# Designing a nanobody against a kinesin light chain: a step-by-step account

The target is a kinesin light chain from the alga *Triparma laevis* f. *longispina*, possibly a single domain of it. Kinesin light chains help link the kinesin motor to its cargo. The binder is a nanobody of 121 residues, and both chains are numbered sequentially from their first residue.

Target sequence: MGKTHPDTLATVESLAIAYKAQKDYEKAEELYERALEGYEAQFGKDHEDTKRCAKNFKLCLKVSGNSERLAALISSYPGLVD

Starting nanobody: QVQLVESGGRLVQTGGSLRLSCAASGDTFSIYLMGWFRQAPGKEREFVAAILWRNGSTYYADSVAGRFTISRDNAKNTVALQMNSLKPEDTAIYYCAALVRISADTYAMYWGQGTQVTVSS

A model of the two together, with the target as the first chain:
Amino acid sequence: MGKTHPDTLATVESLAIAYKAQKDYEKAEELYERALEGYEAQFGKDHEDTKRCAKNFKLCLKVSGNSERLAALISSYPGLVD
Amino acid sequence: QVQLVESGGRLVQTGGSLRLSCAASGDTFSIYLMGWFRQAPGKEREFVAAILWRNGSTYYADSVAGRFTISRDNAKNTVALQMNSLKPEDTAIYYCAALVRISADTYAMYWGQGTQVTVSS
Repeated sequence: MGKTHPDTLATVESLAIAYKAQKDYEKAEELYERALEGYEAQFGKDHEDTKRCAKNFKLCLKVSGNSERLAALISSYPGLVD
Repeated sequence: QVQLVESGGRLVQTGGSLRLSCAASGDTFSIYLMGWFRQAPGKEREFVAAILWRNGSTYYADSVAGRFTISRDNAKNTVALQMNSLKPEDTAIYYCAALVRISADTYAMYWGQGTQVTVSS
């Protein structure tokens, strides 16, 4: 993968959405992880973009059934219960 | 519904350049992302490049970074892939793809029929 420049994080997240739409959950989760890690590093966990990415990642993990990672994400972002 | 038509695939020599084009038509106002994927014989389809529609931000697979450039024509819902320094490993069918926003949380992926790129020694 290329460098996670701030401008590219939105594109990486969008590619994750594309893989989710194709039901390639393994690749989608990999890209969401990378995007979220980049948003956290660049903007911190409280930033609107970071929270949006975490919400989208949660939706993917619910559909894929990756319960362990989902629990960890919610623990890290308690506002995502809904 | 969105229809995608690729063009520009052909035979080129190693080290050469080639430009692919993809025109989107139909219900194009909700395009969120466009990009290129490729599939070589005996391999899975793999990501090549993508461009985010709202701001033009790009992302590339490591194998093509620095050699390929994705661009778009804002007025025409057309994307292009400029491929430089081509290698035999770039030989594949190249597919244009569009991610379209259907509703607030729902997206659909549309594909072209593909265009063959063959890079010879």

The binding changes described here, like the structures, are what a computational model predicts; none of them was measured.

The starting nanobody was modelled against a helical surface of the target. Along one stretch of that surface lie Ala10, Thr11, Val12, Ser14, Leu15, Ile17, Ala18, Tyr19 and Gln22, a mostly small and greasy set with a few polar groups among them. In the binder's CDR1, Tyr32 and Leu33 both sat against target Ser14. In CDR2, Leu52 lay on Ala10, Tyr59 covered Thr11, Val12 and Leu15, and the backbone of Ser57 hydrogen-bonded to Thr11. In CDR3, Leu99 met Ile17 and Ala18, Tyr107 met Ile17, and Met109 met Ala18 and Gln22. Three framework residues completed the contact: Phe37 on Tyr19, Phe47 on Leu15 and Trp111 on Gln22.

Each step below was built on the working design, meaning the best one found up to that point.

## Step 1: Ser57 to Gly

The first substitution changed Ser57, in CDR2, to Gly. The product is expected to be a stronger binder than the starting nanobody, and it became the working design. The hydrogen bond from the backbone of residue 57 to target Thr11 survived, as it needs no side chain. Nearby, Leu52 now reached Thr11 as well as Ala10, and Asn55 packed against target Asp7 and hydrogen-bonded to it. Trp111 lost its contact with Gln22. A likely reason for the gain is that removing a side chain here let the neighbouring CDR2 residues sit closer to the helix.

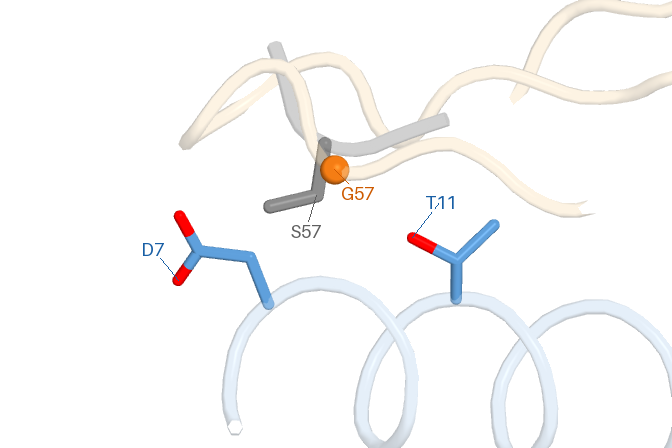
Ser57 to Gly, with target residues Asp7 and Thr11; the old side chain is gray, the new one orange and the target's residues blue. Dashes in these pictures mark polar contacts in a single prediction; some don't hold up in repeat predictions, and the text doesn't count them.

## Step 2: Leu33 to Ser

Here Leu33, in CDR1, was replaced by Ser. The predicted effect was close to nil, and the working design stayed as it was. Leu33 had been resting on target Ser14 and Leu15; the shorter, polar Ser33 came only lightly near Ser14. Two CDR2 contacts also disappeared, that of Leu52 with Thr11 and the backbone hydrogen bond from Thr58 to Thr8. On contacts alone a loss might have been expected, so they do not explain why the prediction held level.

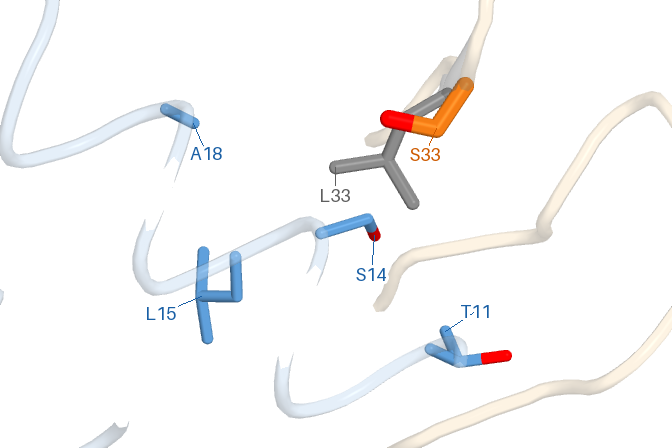
Leu33 to Ser, with target residues Thr11, Ser14, Leu15 and Ala18.

## Step 3: Met109 to Gln

This substitution put Gln in place of Met109, in CDR3. The variant is expected to be a far weaker binder, and it was set aside. In the working design Met109 lay across target Ala18 and Gln22. With Gln there, the model no longer settled on a reliable placement of the nanobody, so there are no new contacts to compare. Gln is about as long as Met but much more polar, which probably makes it a poor partner for Ala18.

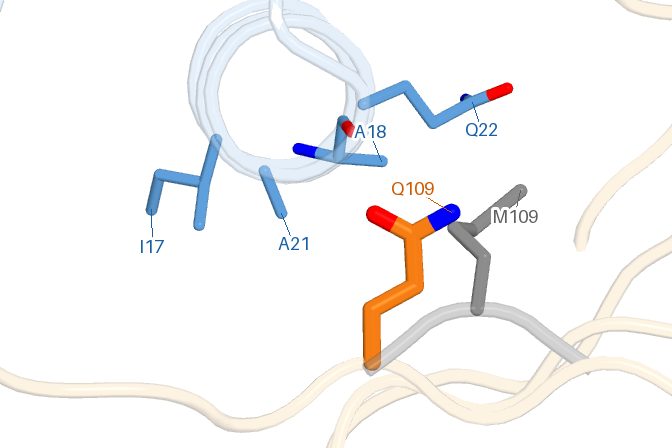
Met109 to Gln, with target residues Ile17, Ala18, Ala21 and Gln22.

## Step 4: Thr58 to Val and Leu99 to Val

Two residues changed together: Thr58 in CDR2 and Leu99 in CDR3, both to Val. The modelled interaction became much weaker, and the working design was kept. Val58 retained the backbone hydrogen bond to target Thr8. Val99 still touched Ala18 but no longer reached Ile17, which fits its shorter side chain. Elsewhere there were gains, with Tyr32 hydrogen-bonding to Ser14 and Tyr59 packing against Arg34, yet they did not rescue the prediction. The lost Ile17 contact may be part of the cause, though the pair was never separated.

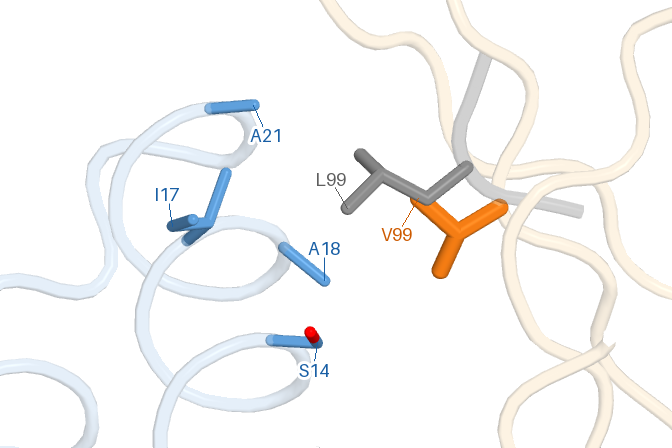
Leu99 to Val, with target residues Ser14, Ile17, Ala18 and Ala21.

## Step 5: Phe29 to Ser, Tyr32 to Glu and Thr106 to Asn

Three substitutions came at once, Phe29 to Ser and Tyr32 to Glu in CDR1, and Thr106 to Asn in CDR3. The predicted effect was positive, and the triple variant became the working design. Its contacts give little hint of why. Phe29 and Thr106 had no lasting contact with the target, and neither did their replacements. Tyr32 had packed against Ser14, and Glu32 gave that up. The backbone hydrogen bond from Thr58 to Thr8 went too. The gain therefore belongs to the three together, and the interface does not account for it.

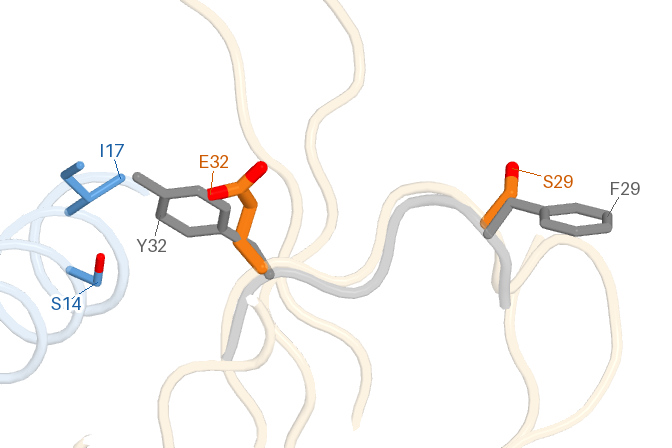
Tyr32 to Glu and Phe29 to Ser, with target residues Ser14 and Ile17.

## Step 6: Ile102 to Leu

Ile102, in CDR3, was exchanged for Leu. Predicted binding was essentially unchanged, and the working design was retained. Neither side chain kept any steady contact with the target. Since the two are also the same size and equally greasy, a flat result is what one would expect.

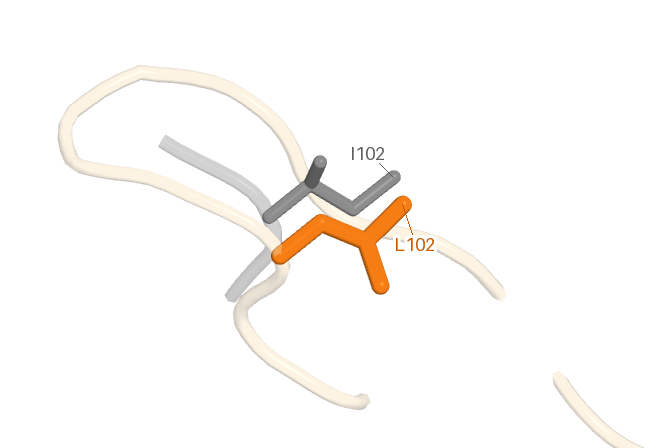
Ile102 to Leu; no target residue is close enough to be drawn.

## Step 7: Ala50 to Arg and Thr58 to Glu

This pair placed two charged residues in CDR2, Arg at position 50 and Glu at position 58. It is expected to be a much weaker binder, and the working design did not change. Ala50 had sat at the edge of contact with target Thr11, and Thr58 had come lightly near Met1, Thr8 and Thr11. The model found no dependable placement for the variant. Both new side chains are larger than the old ones as well as charged, and probably fit badly so close to the helix, but the prediction cannot say which did the harm.

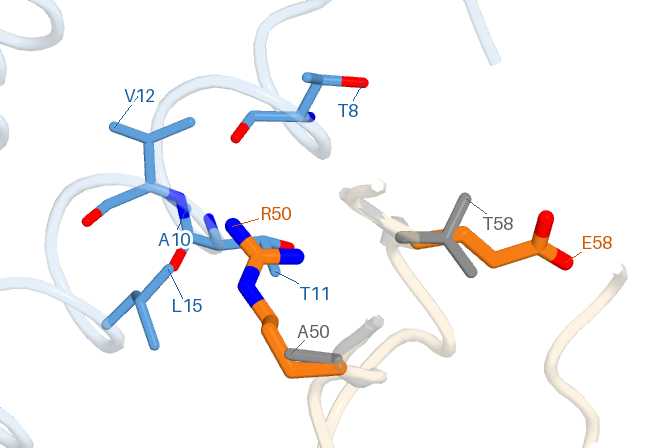
Ala50 to Arg and Thr58 to Glu, laid onto the earlier design's pose, with target residues Thr8, Ala10, Thr11, Val12 and Leu15.

## Step 8: Leu33 to Asp, Tyr107 to Phe and Met109 to Phe

One CDR1 residue and two CDR3 residues were altered together: Leu33 to Asp, Tyr107 to Phe and Met109 to Phe. The predicted effect was strongly negative, and the variant was dropped. All three positions had been in use, Leu33 on target Ser14 and Leu15, Tyr107 on Ile17, and Met109 on Ala18 and Gln22. No trustworthy arrangement emerged for the new version. A charged Asp facing Leu15 is one plausible culprit, but the three changes cannot be told apart.

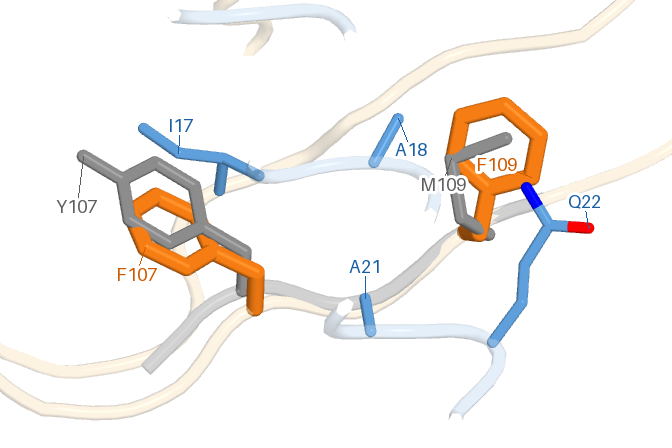
Met109 to Phe and Tyr107 to Phe, laid onto the earlier design's pose, with target residues Ile17, Ala18, Ala21 and Gln22.

## Step 9: Leu33 to Met and Leu99 to Tyr

In this step Leu33 became Met and Leu99 became Tyr. The modelled interaction weakened greatly, leaving the working design in place. Leu33 had covered target Ser14 and Leu15, while Leu99 had lain on Ile17 and Ala18. Again the model could not position the nanobody with any assurance. Met is still greasy and not far from Leu in size, whereas Tyr is much bulkier, so crowding at position 99 is the likelier problem; that remains an inference from a paired change.

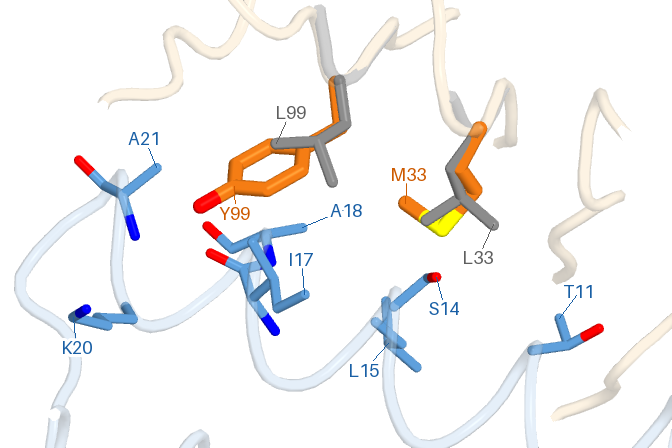
Leu99 to Tyr and Leu33 to Met, laid onto the earlier design's pose, with target residues Thr11, Ser14, Leu15, Ile17, Ala18, Lys20 and Ala21.

## Step 10: Asn55 to Gly and Tyr107 to His

Asn55, in CDR2, was changed to Gly, and Tyr107, in CDR3, to His. Together they are expected to make a stronger binder, and the pair was carried into the working design. Asn55 had both packed against target Asp7 and hydrogen-bonded to it; Gly55 made no steady contact. His107 stayed on Ile17, as Tyr107 had. The backbone of Thr58 now hydrogen-bonded to Thr11. That new bond may have helped to offset the lost Asp7 contacts, but this step alone does not show which substitution mattered.

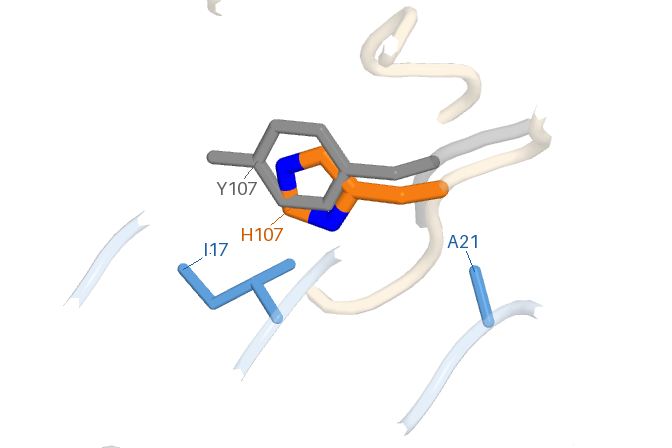
Tyr107 to His, with target residues Ile17 and Ala21.

## Step 11: Glu32 to Leu and Leu33 to Lys

Two neighbours in CDR1 were replaced, Glu32 by Leu and Leu33 by Lys. The result is expected to be a far weaker binder, and the working design stood. Glu32 had no lasting contact with the target, while Leu33 packed against Ser14 and Leu15. The model gave no reliable placement for the variant. Putting a positive charge where a greasy side chain had met Leu15 is a reasonable explanation, though the change at position 32 may have contributed.

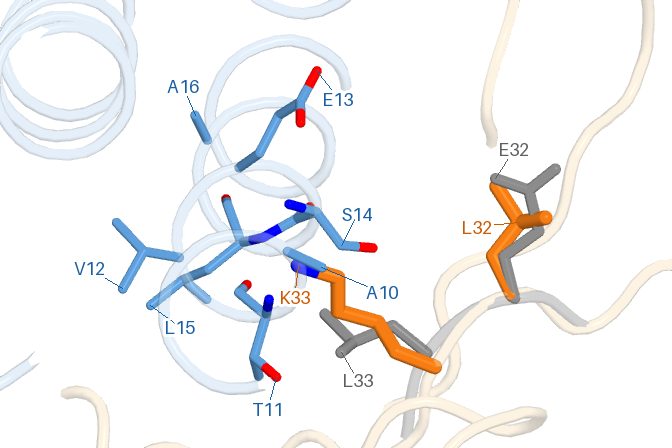
Leu33 to Lys and Glu32 to Leu, laid onto the earlier design's pose, with target residues Thr11, Ala10, Val12, Glu13, Ser14, Leu15 and Ala16.

## Step 12: Gly56 to Ala

Gly56, in CDR2, was given the smallest possible side chain by changing it to Ala. Predicted binding stayed about level, and the substitution was not adopted. Residue 56 lay at the fringe of the interface, only lightly near target Asp7, and this was equally true of Ala56. One extra methyl group at such a place would be expected to matter little.

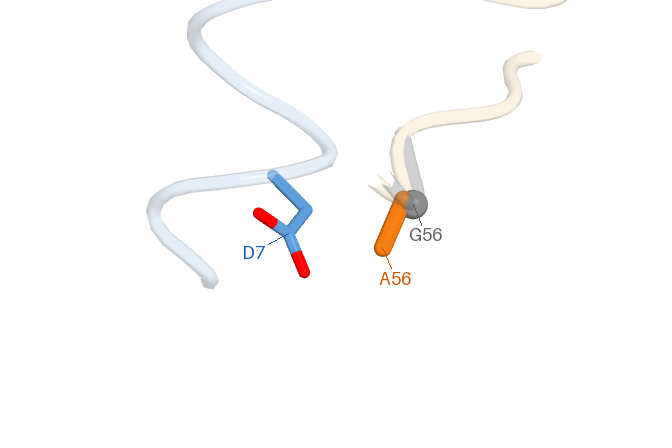
Gly56 to Ala, with target residue Asp7.

## Step 13: Leu99 to Asn and Asp105 to Pro

Both substitutions fell in CDR3: Leu99 to Asn and Asp105 to Pro. The predicted effect was negative and large, so the working design was unchanged. Leu99 had been seated on target Ile17 and Ala18, and Asp105 had hovered near Lys20 and Leu59. The variant had no dependable pose. Polar Asn is probably a poor match for the greasy pair under residue 99, but a share of the damage from Pro105 cannot be excluded.

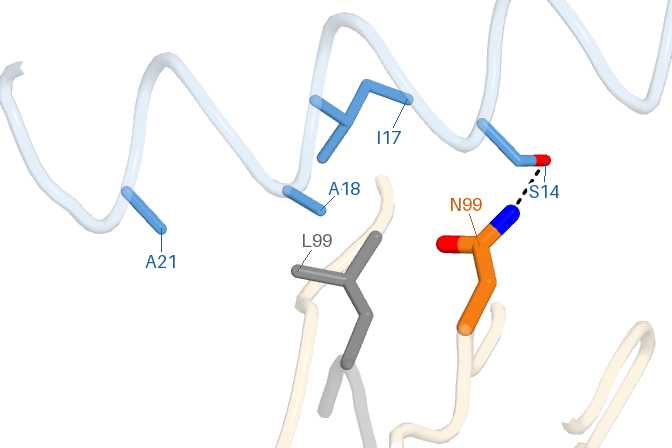
Leu99 to Asn, with target residues Ser14, Ile17, Ala18 and Ala21.

## Step 14: Leu52 to Arg and Asp105 to Glu

Leu52, in CDR2, became Arg, and Asp105, in CDR3, became Glu. The pair is expected to bind about as well as the working design, which was kept. Arg52 still lay on target Ala10 and Thr11, as Leu52 had, perhaps because the long carbon chain of Arg can stand in for Leu. Glu105 packed against Leu59, which Asp105 had only approached. Neither change was tried alone, so a small gain from one could be hiding a small loss from the other.

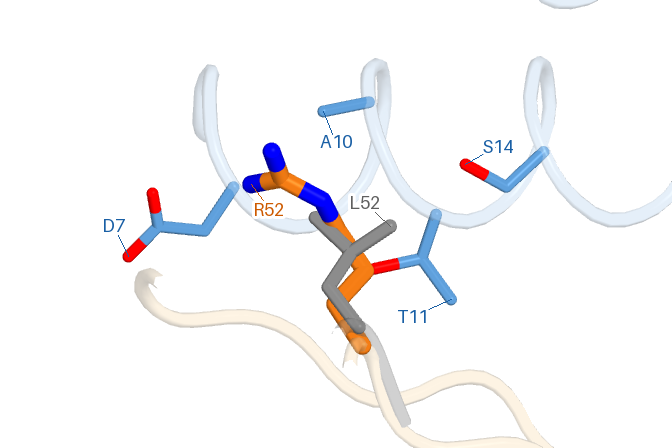
Leu52 to Arg, with target residues Asp7, Ala10, Thr11 and Ser14.

## Step 15: Gly57 to Ser

This step returned residue 57 from Gly to Ser, now in the improved background. The modelled interaction became weaker, and Gly57 was kept. Ser57 held the backbone hydrogen bond to target Thr11, and its side chain added packing on Asp7 and a hydrogen bond to that residue's backbone. In exchange, Leu52 lost its contact with Thr11, and Thr58 lost its backbone hydrogen bond to Thr11. As in the first step, the side chain at position 57 seems to cost its neighbours more than it brings.

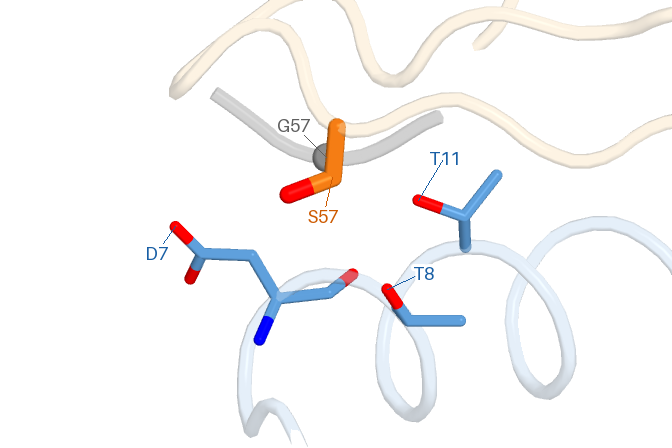
Gly57 to Ser, with target residues Asp7, Thr8 and Thr11.

## Step 16: Gly57 to Asp, Tyr59 to Glu and Asp105 to Leu

Three residues changed here, Gly57 to Asp and Tyr59 to Glu in CDR2, and Asp105 to Leu in CDR3. The variant is expected to be a much weaker binder, and it was not taken forward. Tyr59 had been among the busiest residues in the interface, packing on target Thr11, Val12 and Leu15 and hydrogen-bonding to Arg34. No believable placement was found for the triple variant. Glu lacks the aromatic ring that covered those three residues, which probably hurt, although the other two changes may have added to it.

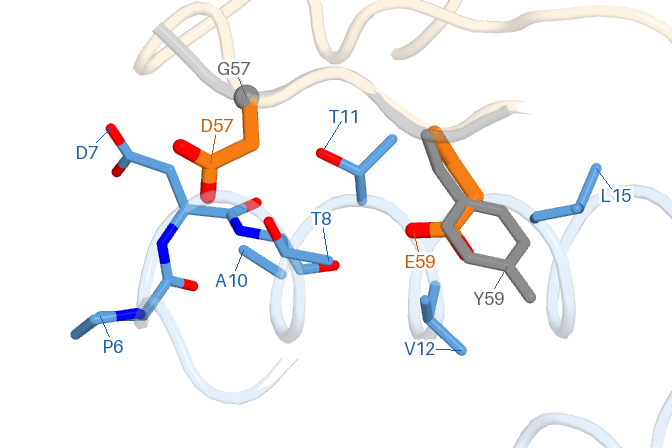
Tyr59 to Glu and Gly57 to Asp, laid onto the earlier design's pose, with target residues Pro6, Asp7, Thr8, Ala10, Thr11, Val12 and Leu15.

## Step 17: Gly57 to Ser and His107 to Tyr

The last pair put back two original residues, Ser at 57 and Tyr at 107. The predicted effect was strongly negative, and the working design remained. Ser57 hydrogen-bonded through its side chain to the backbone of target Asp7 and kept its own backbone bond to Thr11, while Leu52 and Thr58 again lost their contacts with Thr11. Tyr107 packed on Ile17 just as His107 had. Ser57 alone had brought a smaller predicted loss, so Tyr107 appears to add a penalty of its own, one that the listed contacts do not explain.

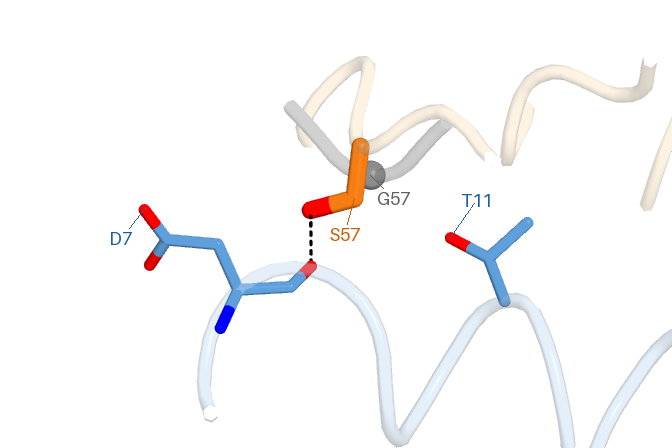
Gly57 to Ser, with target residues Asp7 and Thr11.

## The final design

The best design overall was the one that emerged from step 10. It differs from the starting nanobody by six substitutions: Phe29 to Ser, Tyr32 to Glu, Asn55 to Gly, Ser57 to Gly, Thr106 to Asn and Tyr107 to His. It is expected to be a far stronger binder than the start, and the model placed it with confidence.

Final nanobody: QVQLVESGGRLVQTGGSLRLSCAASGDTSSIELMGWFRQAPGKEREFVAAILWRGGGTYYADSVAGRFTISRDNAKNTVALQMNSLKPEDTAIYYCAALVRISADNHAMYWGQGTQVTVSS

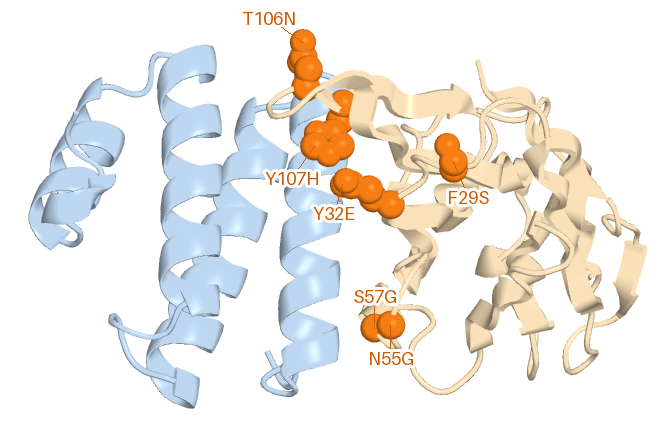
The whole final complex, with the target pale blue, the binder pale orange, and the side chains that differ from the start shown as orange spheres.

## What this target wants from a binder

The predictions favor a greasy core that matches the small, greasy face of the target's helix. Binder Leu99, on target Ile17 and Ala18, is the clearest example: Val, Tyr and Asn all came with large predicted losses, though always alongside another change. Met109, on Ala18 and Gln22, is better supported, because Gln alone was enough to cause a large loss; Phe also failed, but in company. Tyr59 appears to suit its place as an aromatic residue that can also hydrogen-bond to Arg34, on the evidence of one combined variant.

Position 33 is subtler. Leu works and Ser was tolerated, whereas variants carrying Asp, Lys or Met there fared badly, each with other changes present. The safest reading is to avoid charge facing Leu15. Position 52 seems to accept either Leu or Arg, as long as the side chain still covers Ala10 and Thr11.

In CDR2, the predictions favor Gly at position 57, where the backbone does the useful work of bonding to Thr11. Ser was worse there even though it made additional contacts with Asp7, a reminder that more contacts need not mean better predicted binding. Large or charged side chains at 50 and 58 are best avoided, with the caution that they were tried only together. At position 107 His looks preferable to Tyr, although both touch Ile17.

Away from the core, positions 56 and 102 made little difference to the small changes tried. The gain that came with Ser29, Glu32 and Asn106 shows that residues without steady contacts can still accompany a better prediction, for reasons the modelled interface does not reveal.